# Fitting a nanobody to a DUF5615 protein

The surface in question, on a DUF5615 domain-containing protein from Chloroflexota, is a patch of helices and loops mixing hydrophobic and polar side chains. All structures and binding outcomes here are computed, not measured.

Target: MSLRLYLDDCAFSHVLRRLLREAGHDVETPADVVPPLTGKTDLAHWLHAKAVGRVILTRNPKDFEALHTQDPVHSGVLAIDLDNDPTRDMHHRDVVRAIANLEATGVTIAGGFWSLNSYRW

Starting nanobody: EVQLVESGGGVVQPGGSLRLSCAASGSISRIIGTAWYRQAPGKQRELVALIESDGRITSADSVKGRFTISRVNAKDTVYLQMNSLRPEDTALYYCYMVVLRRGLWADYWGQGTLVTVSS

Backbone model:
């Protein structure tokens, strides 16, 4: 299974990017864009990801959920939320597994706002 | 229906100027954001400049100081002013626009405008 992902600034990690690519995903980060979008607004990331047909992976669920509510036509949003219990926060391998679990459900990812925390199994 | 009408391309000598325009035809409430992308033969499409609803601008380092993106909301039009053109600016230029229409966001691509810079 593979997705074309766009990691926002809050989701970026060298380790996470490597693990996602090892799982077969096509990963773009803000630093990979020409010109770089590092440090730019959520709207800039939104516009770019829509333009290039990439699924957004974010650790900022509130701001991207608000964008999704305004604009439900996109390639999909995958959100990582903090747990009320910090010992339950998702590590990078948990993120990769949650994406695989979401894909295994057979849902259409495009147009959806998906909490990866719900796919931890 | 909404269409993007792109114009302003052509053939110019190095050092010349062109002004690309991208106008939303049809009924829209406002422009949410616009980006210009370009694609040279055999290369990947790359972002040239982006303007957000609040007026924030992002431009490629290769075009900073030479290209200026601007918006005229009353005309539903975005412009790319290209000065000091170089042969490496030769490409097909595409407008990407997100608009508010009938209470919903919708996105559109232009058909592309060829810019050729040759000595």
């Amino acid at each position: 299974m593979s997705l074309r992902l766009y990691l926002d600034d809050c989701a970026f990690s060298h380790v996470l990017r490597r693990l996602l690519r090892e799982a077969g995903h096509d990963v773009e980060t803000p630093a990979d864009v020409v010109p770089p979008l590092t440090g730019k607004t959520d709207l800039a990331h939104w516009l770019h990801a829509k333009a290039v047909g990439r699924v957004i992976l974010t650790r900022n669920p509130k701001d991207f959920e608000a964008l999704h509510t305004q604009d439900p036509v996109h390639s999909g949003v995958l959100a990582i939320d903090l747990d009320n219990d910090p010992t339950r926060d998702m590590h990078h391998r948990d993120v990769v597994r949650a994406i695989a679990n979401l894909e295994a459900t057979g849902v259409t990812i495009a147009g959806g706002f998906w909490s990866l925390n719900s796919y931890r199994w | 229906e909404v269409q993007l009408v792109e114009s302003g391309g052509g053939v110019v000598q190095p050092g010349g100027s062109l002004r690309l325009s991208c106008a939303a035809s049809g009924s829209i409430s406002r422009i949410i954001g616009t980006a210009w992308y370009r694609q040279a033969p055999g290369k990947q499409r790359e972002l040239v400049a982006l303007i957000e609803s609040d007026g924030r601008i992002t431009s490629a380092d290769s075009v900073k100081g030479r290209f200026t993106i601007s918006r005229v909301n009353a005309k539903d039009t975005v412009y790319l002013q290209m000065n000091s053109l170089r042969p490496e600016d030769t490409a097909l230029y595409y407008c990407y626009m997100v608009v508010l229409r009938r209470g919903l966001w919708a996105d559109y691509w232009g058909q592309g405008t060829l810019v050729t810079v040759s000595s």

Numbering is sequential along each chain. Each mutant alters the incumbent, the best binder so far, initially a nanobody the model cannot place reliably.

## Mutant 1

Problem: May I ask whether Ile32Thr/Leu50Phe/Trp105Arg reduces the predicted hold?

Solution: Yes, the predicted hold is reduced. All three CDRs change, but neither binder docks convincingly, so contacts cannot say why.

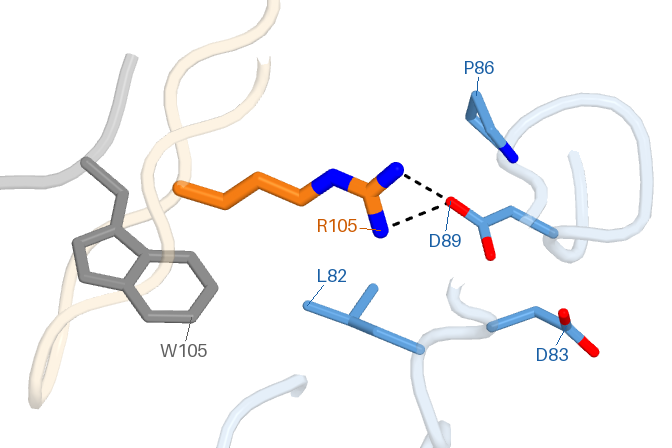
Trp105Arg (old binder overlaid on the new pose) near target Leu82, Asp83, Pro86 and Asp89, with the old side chain gray, the new orange and target residues blue. Each close-up shows one of several predicted models, with close polar atoms joined by dashes; the discussion ignores those that don't recur across predictions.

## Mutant 2

Problem: If you tried Ile32Thr alone, what would you anticipate?

Solution: A predicted decline. Placement stays uncertain, but this CDR1 position may prefer a larger, more hydrophobic side chain.

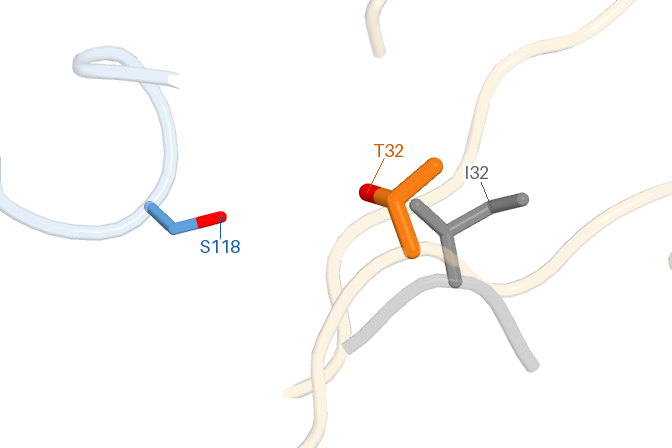
Ile32Thr near target Ser118, with the old binder overlaid on the new pose.

## Mutant 3

Problem: Is Asp54Lys beneficial, detrimental or neutral?

Solution: Neutral, as modelled. Reversing this CDR2 charge leaves the binding geometry unresolved.

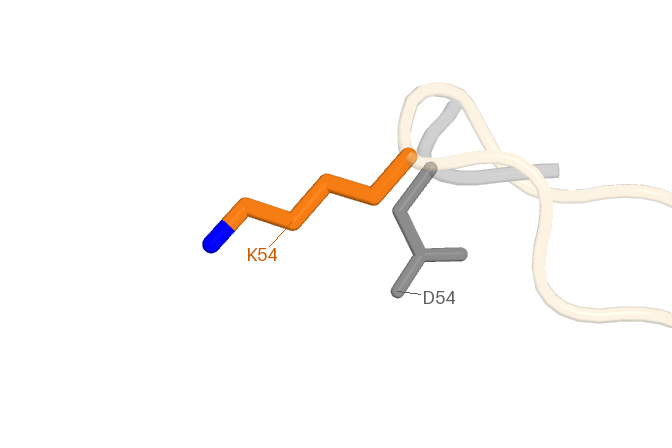
Asp54Lys, with no target residue close enough to draw.

## Mutant 4

Problem: If we swap in Thr58Asp, does the binder hold on differently?

Solution: Yes, it is predicted to lose hold. CDR2 gains a negative charge, with no dependable contacts to explain the cost.

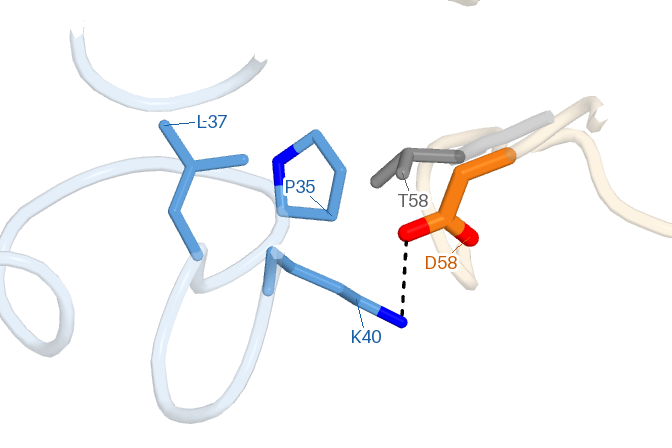
Thr58Asp near target Pro35, Leu37 and Lys40.

## Mutant 5

Problem: Is Trp105Phe a gain-of-affinity substitution?

Solution: No, it reduces predicted affinity. Docking remains doubtful, though CDR3 may miss tryptophan's larger ring or its hydrogen-bond donor.

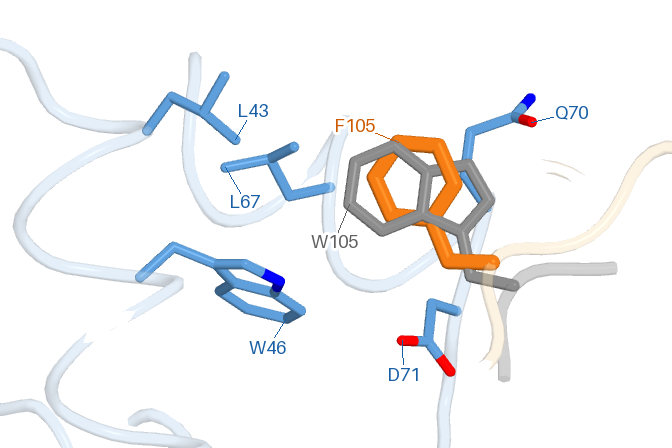
Trp105Phe near target Leu43, Leu67 and Gln70.

## Mutant 6

Problem: State whether Ile32Met/Tyr96Gln/Trp105His is favourable.

Solution: Unfavourable, the model predicts. CDR1 changes shape and CDR3 loses aromatic bulk, but no clear interface emerges to apportion blame.

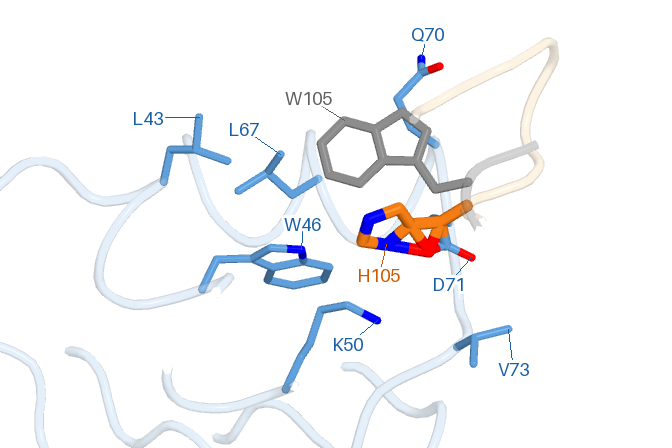
Trp105His near target Leu43, Leu67 and Gln70.

## Mutant 7

Problem: Would you mind telling me whether Gly33Leu/Tyr96Gly/Asp107Asn reduces the hold?

Solution: No, the predicted hold is about the same. With both binders poorly placed, this says little about these CDR1 and CDR3 positions. The starting sequence remains the incumbent.

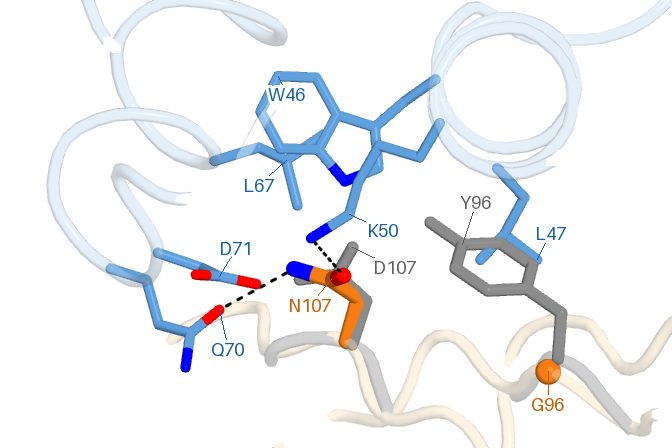
Asp107Asn/Tyr96Gly near target Leu47 and Lys50, with the old binder overlaid on the new pose.

## Mutant 8

Problem: What would you expect from Ser59Gly?

Solution: A predicted improvement, making this the incumbent. A credible complex appears, with CDR2's Gly59 grazing target Pro35. Losing the side chain may let the backbone settle beside that loop.

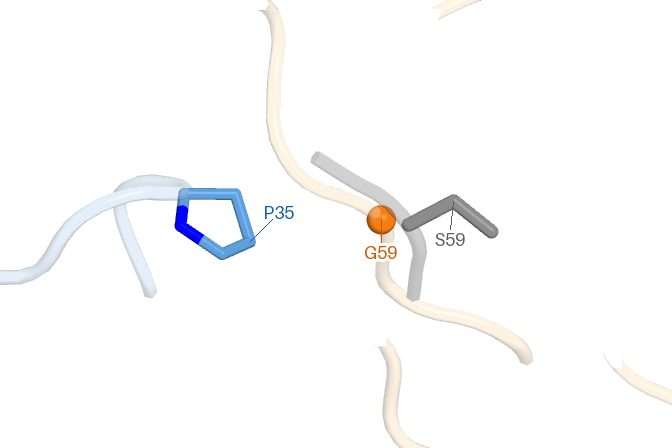
Ser59Gly near target Pro35.

## Mutant 9

Problem: Choose a label for Asp54Lys/Thr58Ser/Leu100Gln: beneficial, detrimental or neutral.

Solution: Beneficial in the model, and all three carry forward. In CDR2, position 54 makes no lasting contact either way, while the smaller Ser58 keeps target Lys40 but releases Leu37. CDR3's Gln100 newly brushes target Gln70. No single mutation can claim the gain.

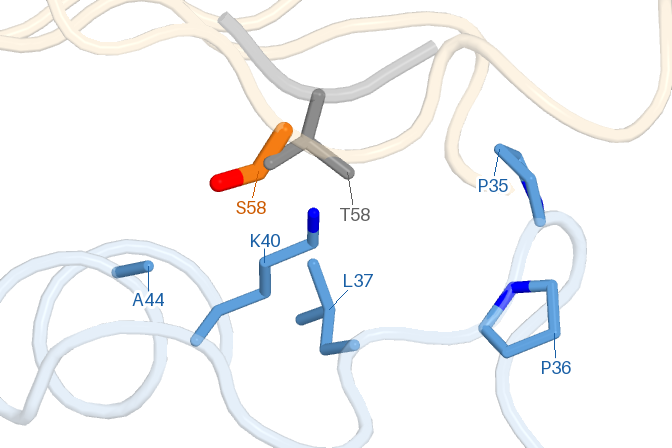
Thr58Ser near target Leu37 and Lys40.

## Mutant 10

Problem: Does swapping in Gly59Ser/Gln100Leu/Trp105Phe change the hold?

Solution: Yes, the predicted hold falls sharply, and docking becomes unreliable. Two retained mutations are undone, and the tryptophan lying against target Leu43, Leu67, Gln70 and Asp71 shrinks. Earlier single mutants make both Ser59 and Phe105 suspects.

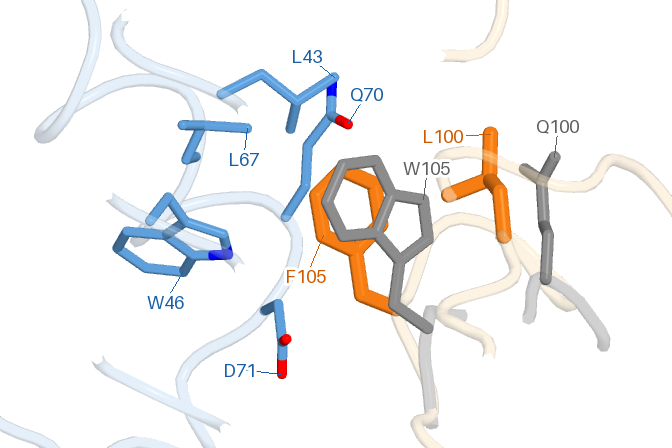
Trp105Phe/Gln100Leu near target Leu43, Leu67, Gln70 and Asp71.

## Mutant 11

Problem: Does Ser58Arg/Gly59Lys/Tyr96Leu gain affinity?

Solution: No, predicted affinity drops steeply, leaving no trustworthy complex. Two long, positive side chains may be crowded or repelled near target Pro35 and Lys40. The binder also loses the Tyr96 ring that rested on target Lys50 and Ala51.

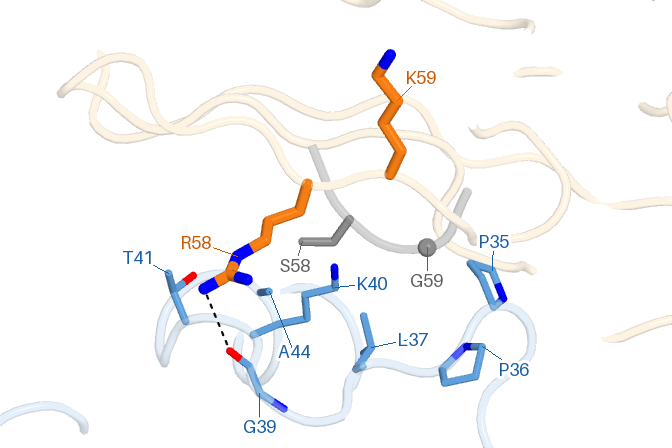
Ser58Arg/Gly59Lys near target Pro35 and Lys40.

## Mutant 12

Problem: State whether Glu52Ile/Ile57Asp/Ser58Trp is favourable.

Solution: Strongly unfavourable by prediction, and placement becomes uncertain. CDR2's Glu52 hydrogen-bonded to target Thr41 and leaned on Leu43, and isoleucine's side chain cannot make that bond. Adding charge and bulk beside target Lys40 may also contribute.

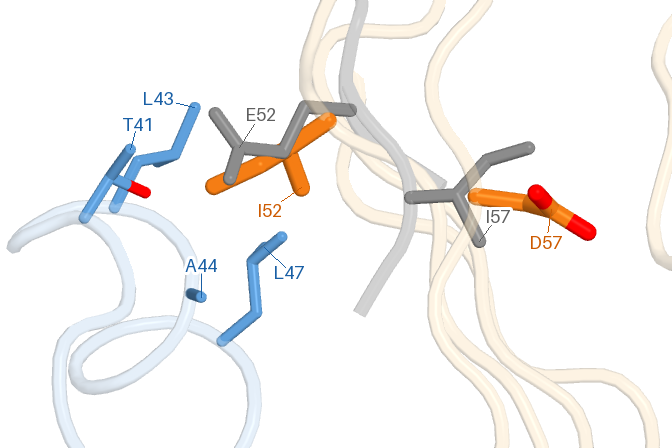
Glu52Ile/Ile57Asp near target Thr41 and Leu43, overlaid on the earlier design's pose.

## Mutant 13

Problem: If I may ask, does Gly33Tyr/Glu52Val reduce the hold?

Solution: Yes, the predicted hold is greatly reduced, with no settled docking. Valine also cannot hydrogen-bond to target Thr41, and tyrosine may not fit where Gly33 skimmed target Leu47.

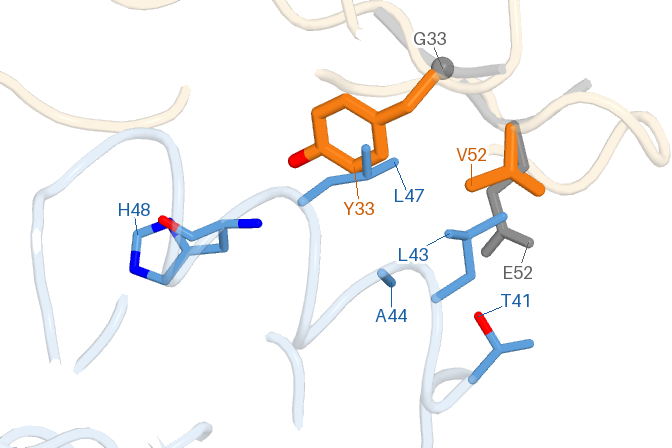
Glu52Val/Gly33Tyr near target Thr41, Leu43 and Leu47, overlaid on the earlier design's pose.

## Mutant 14

Problem: If you tried Gly33Asn/Tyr96Gln/Trp105Phe, what would you anticipate?

Solution: A large predicted decline, and the model loses confidence in the complex. Two aromatic contacts are disturbed while a side chain appears beside target Leu47. Any could contribute.

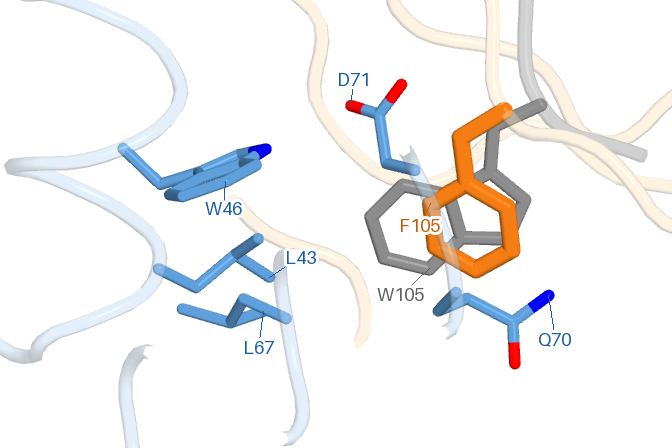
Trp105Phe near target Leu43, Leu67 and Gln70, overlaid on the earlier design's pose.

## Mutant 15

Problem: Would you label Arg56Lys/Asp107Trp beneficial, detrimental or neutral?

Solution: Severely detrimental, as modelled, although the binder stays docked. CDR2's position 56 still meets target Thr41. Trp107 lies against target Lys50 and Val73 but forfeits aspartate's salt bridge to Lys50. Binder Tyr96 also leaves Lys50, gaining a hydrogen bond to target Leu47's backbone. The lost charge pair is a plausible, unisolated cause.

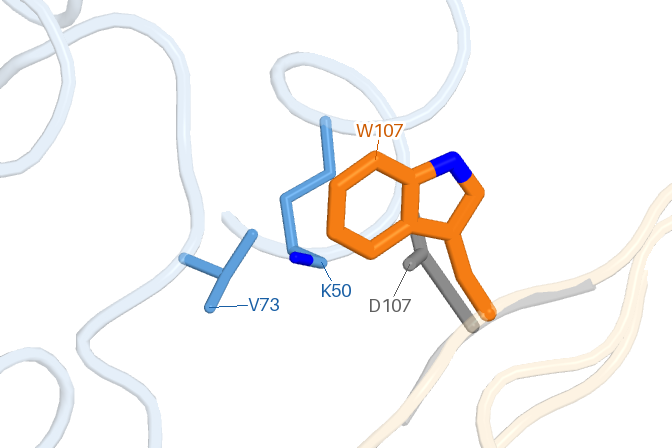
Asp107Trp near target Lys50 and Val73.

## Mutant 16

Problem: With Gly59Arg swapped in, does the binder hold on differently?

Solution: Yes, its predicted hold weakens. The light touch on target Pro35 persists, so contacts offer no explanation. Serine also trails glycine here, suggesting a need for space or backbone flexibility.

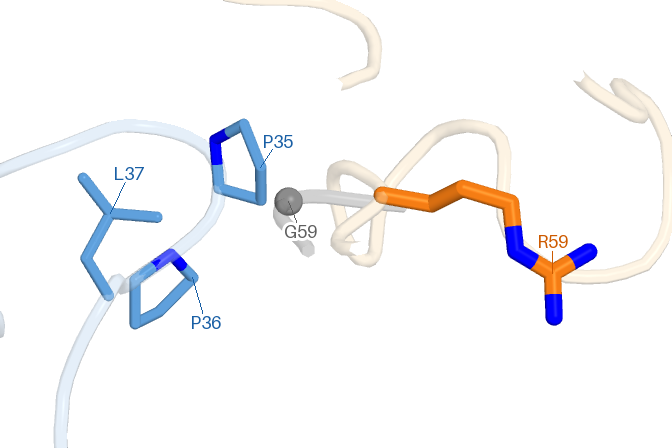
Gly59Arg near target Pro35, Pro36 and Leu37.

## Mutant 17

Problem: Is Ile57Ala/Arg102Ser a gain-of-affinity pair?

Solution: Yes, predicted affinity improves, and both join the incumbent. Ala57 gives up a faint contact with target Lys40, and binder Arg56 leaves target Thr41. CDR3's position 102 has no persistent partner before or after. The contacts do not explain this gain.

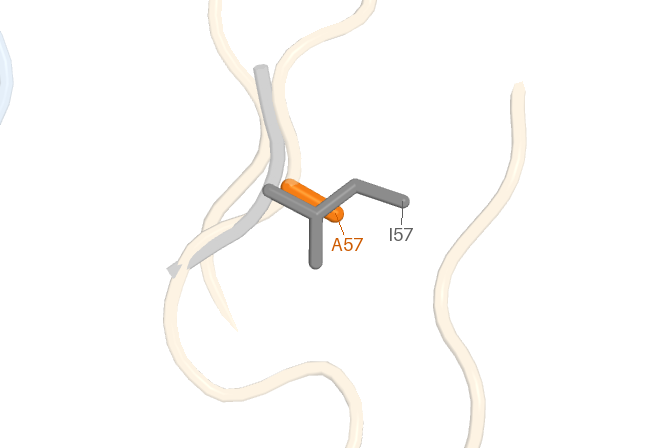
Ile57Ala, with no target residue close enough to draw.

## Mutant 18

Problem: State whether Gly103Thr is favourable.

Solution: Favourable in the prediction, and it is kept. Position 103 trades its backbone hydrogen bond to target Gln70 for a slight touch. However, binder Leu104 now rests on target Gln70 and Pro72, and Trp105 gains a backbone-to-backbone hydrogen bond with Gln70. Threonine's branched side chain may steer CDR3 into a better-fitting shape.

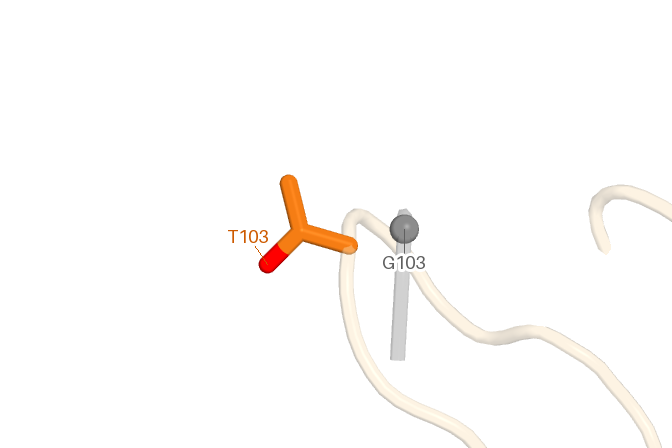
Gly103Thr, with no target residue close enough to draw.

## What the target wants

The best design carries Asp54Lys/Ile57Ala/Thr58Ser/Ser59Gly/Leu100Gln/Arg102Ser/Gly103Thr. It is predicted to bind far better than the start, with a confidently modelled interface.

Final nanobody: EVQLVESGGGVVQPGGSLRLSCAASGSISRIIGTAWYRQAPGKQRELVALIESKGRASGADSVKGRFTISRVNAKDTVYLQMNSLRPEDTALYYCYMVVQRSTLWADYWGQGTLVTVSS

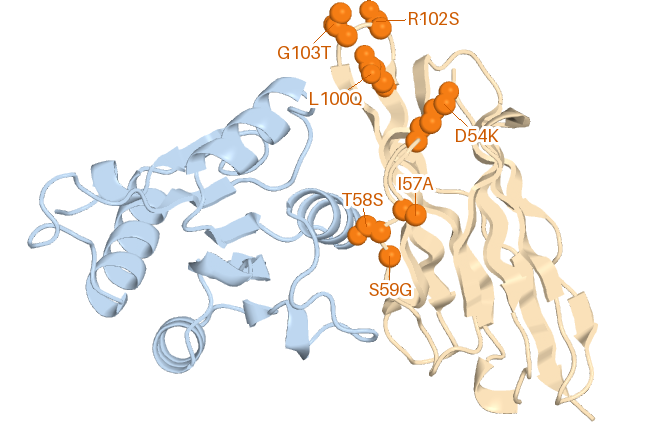
The final complex, with the target pale blue, the binder pale orange and side chains differing from the start as orange spheres.

The predictions favour a broad aromatic side chain at binder position 105, where tryptophan spans target Leu43, Leu67, Gln70 and Asp71 and hydrogen-bonds to Gln70. Beside it, Leu104 covers target Pro72, apparently helped by Thr103. Binder Tyr96 lies across target Lys50 and Ala51. Two acidic binder residues supply polar contacts: Glu52 to target Thr41 and Asp107 to target Lys50.

Hydrophobic packing completes the modelled interface, with binder Ile32 on target Leu43, and binder Leu50 and Val98 on target Leu47. The framework contributes too, though no mutant tests it. Binder Leu47 and Ala60 meet the target's Pro35 loop, Tyr37 hydrogen-bonds to target His48, and Trp109 rests on target Ala51.

The predictions favour glycine at binder position 59 and disfavour Asp58, Thr32 and shrinking Trp105. Less certainly, because these changes came in combinations, they argue against bulk at 33 or 58, replacing Tyr96, and exchanging Glu52 or Asp107 for hydrophobic residues.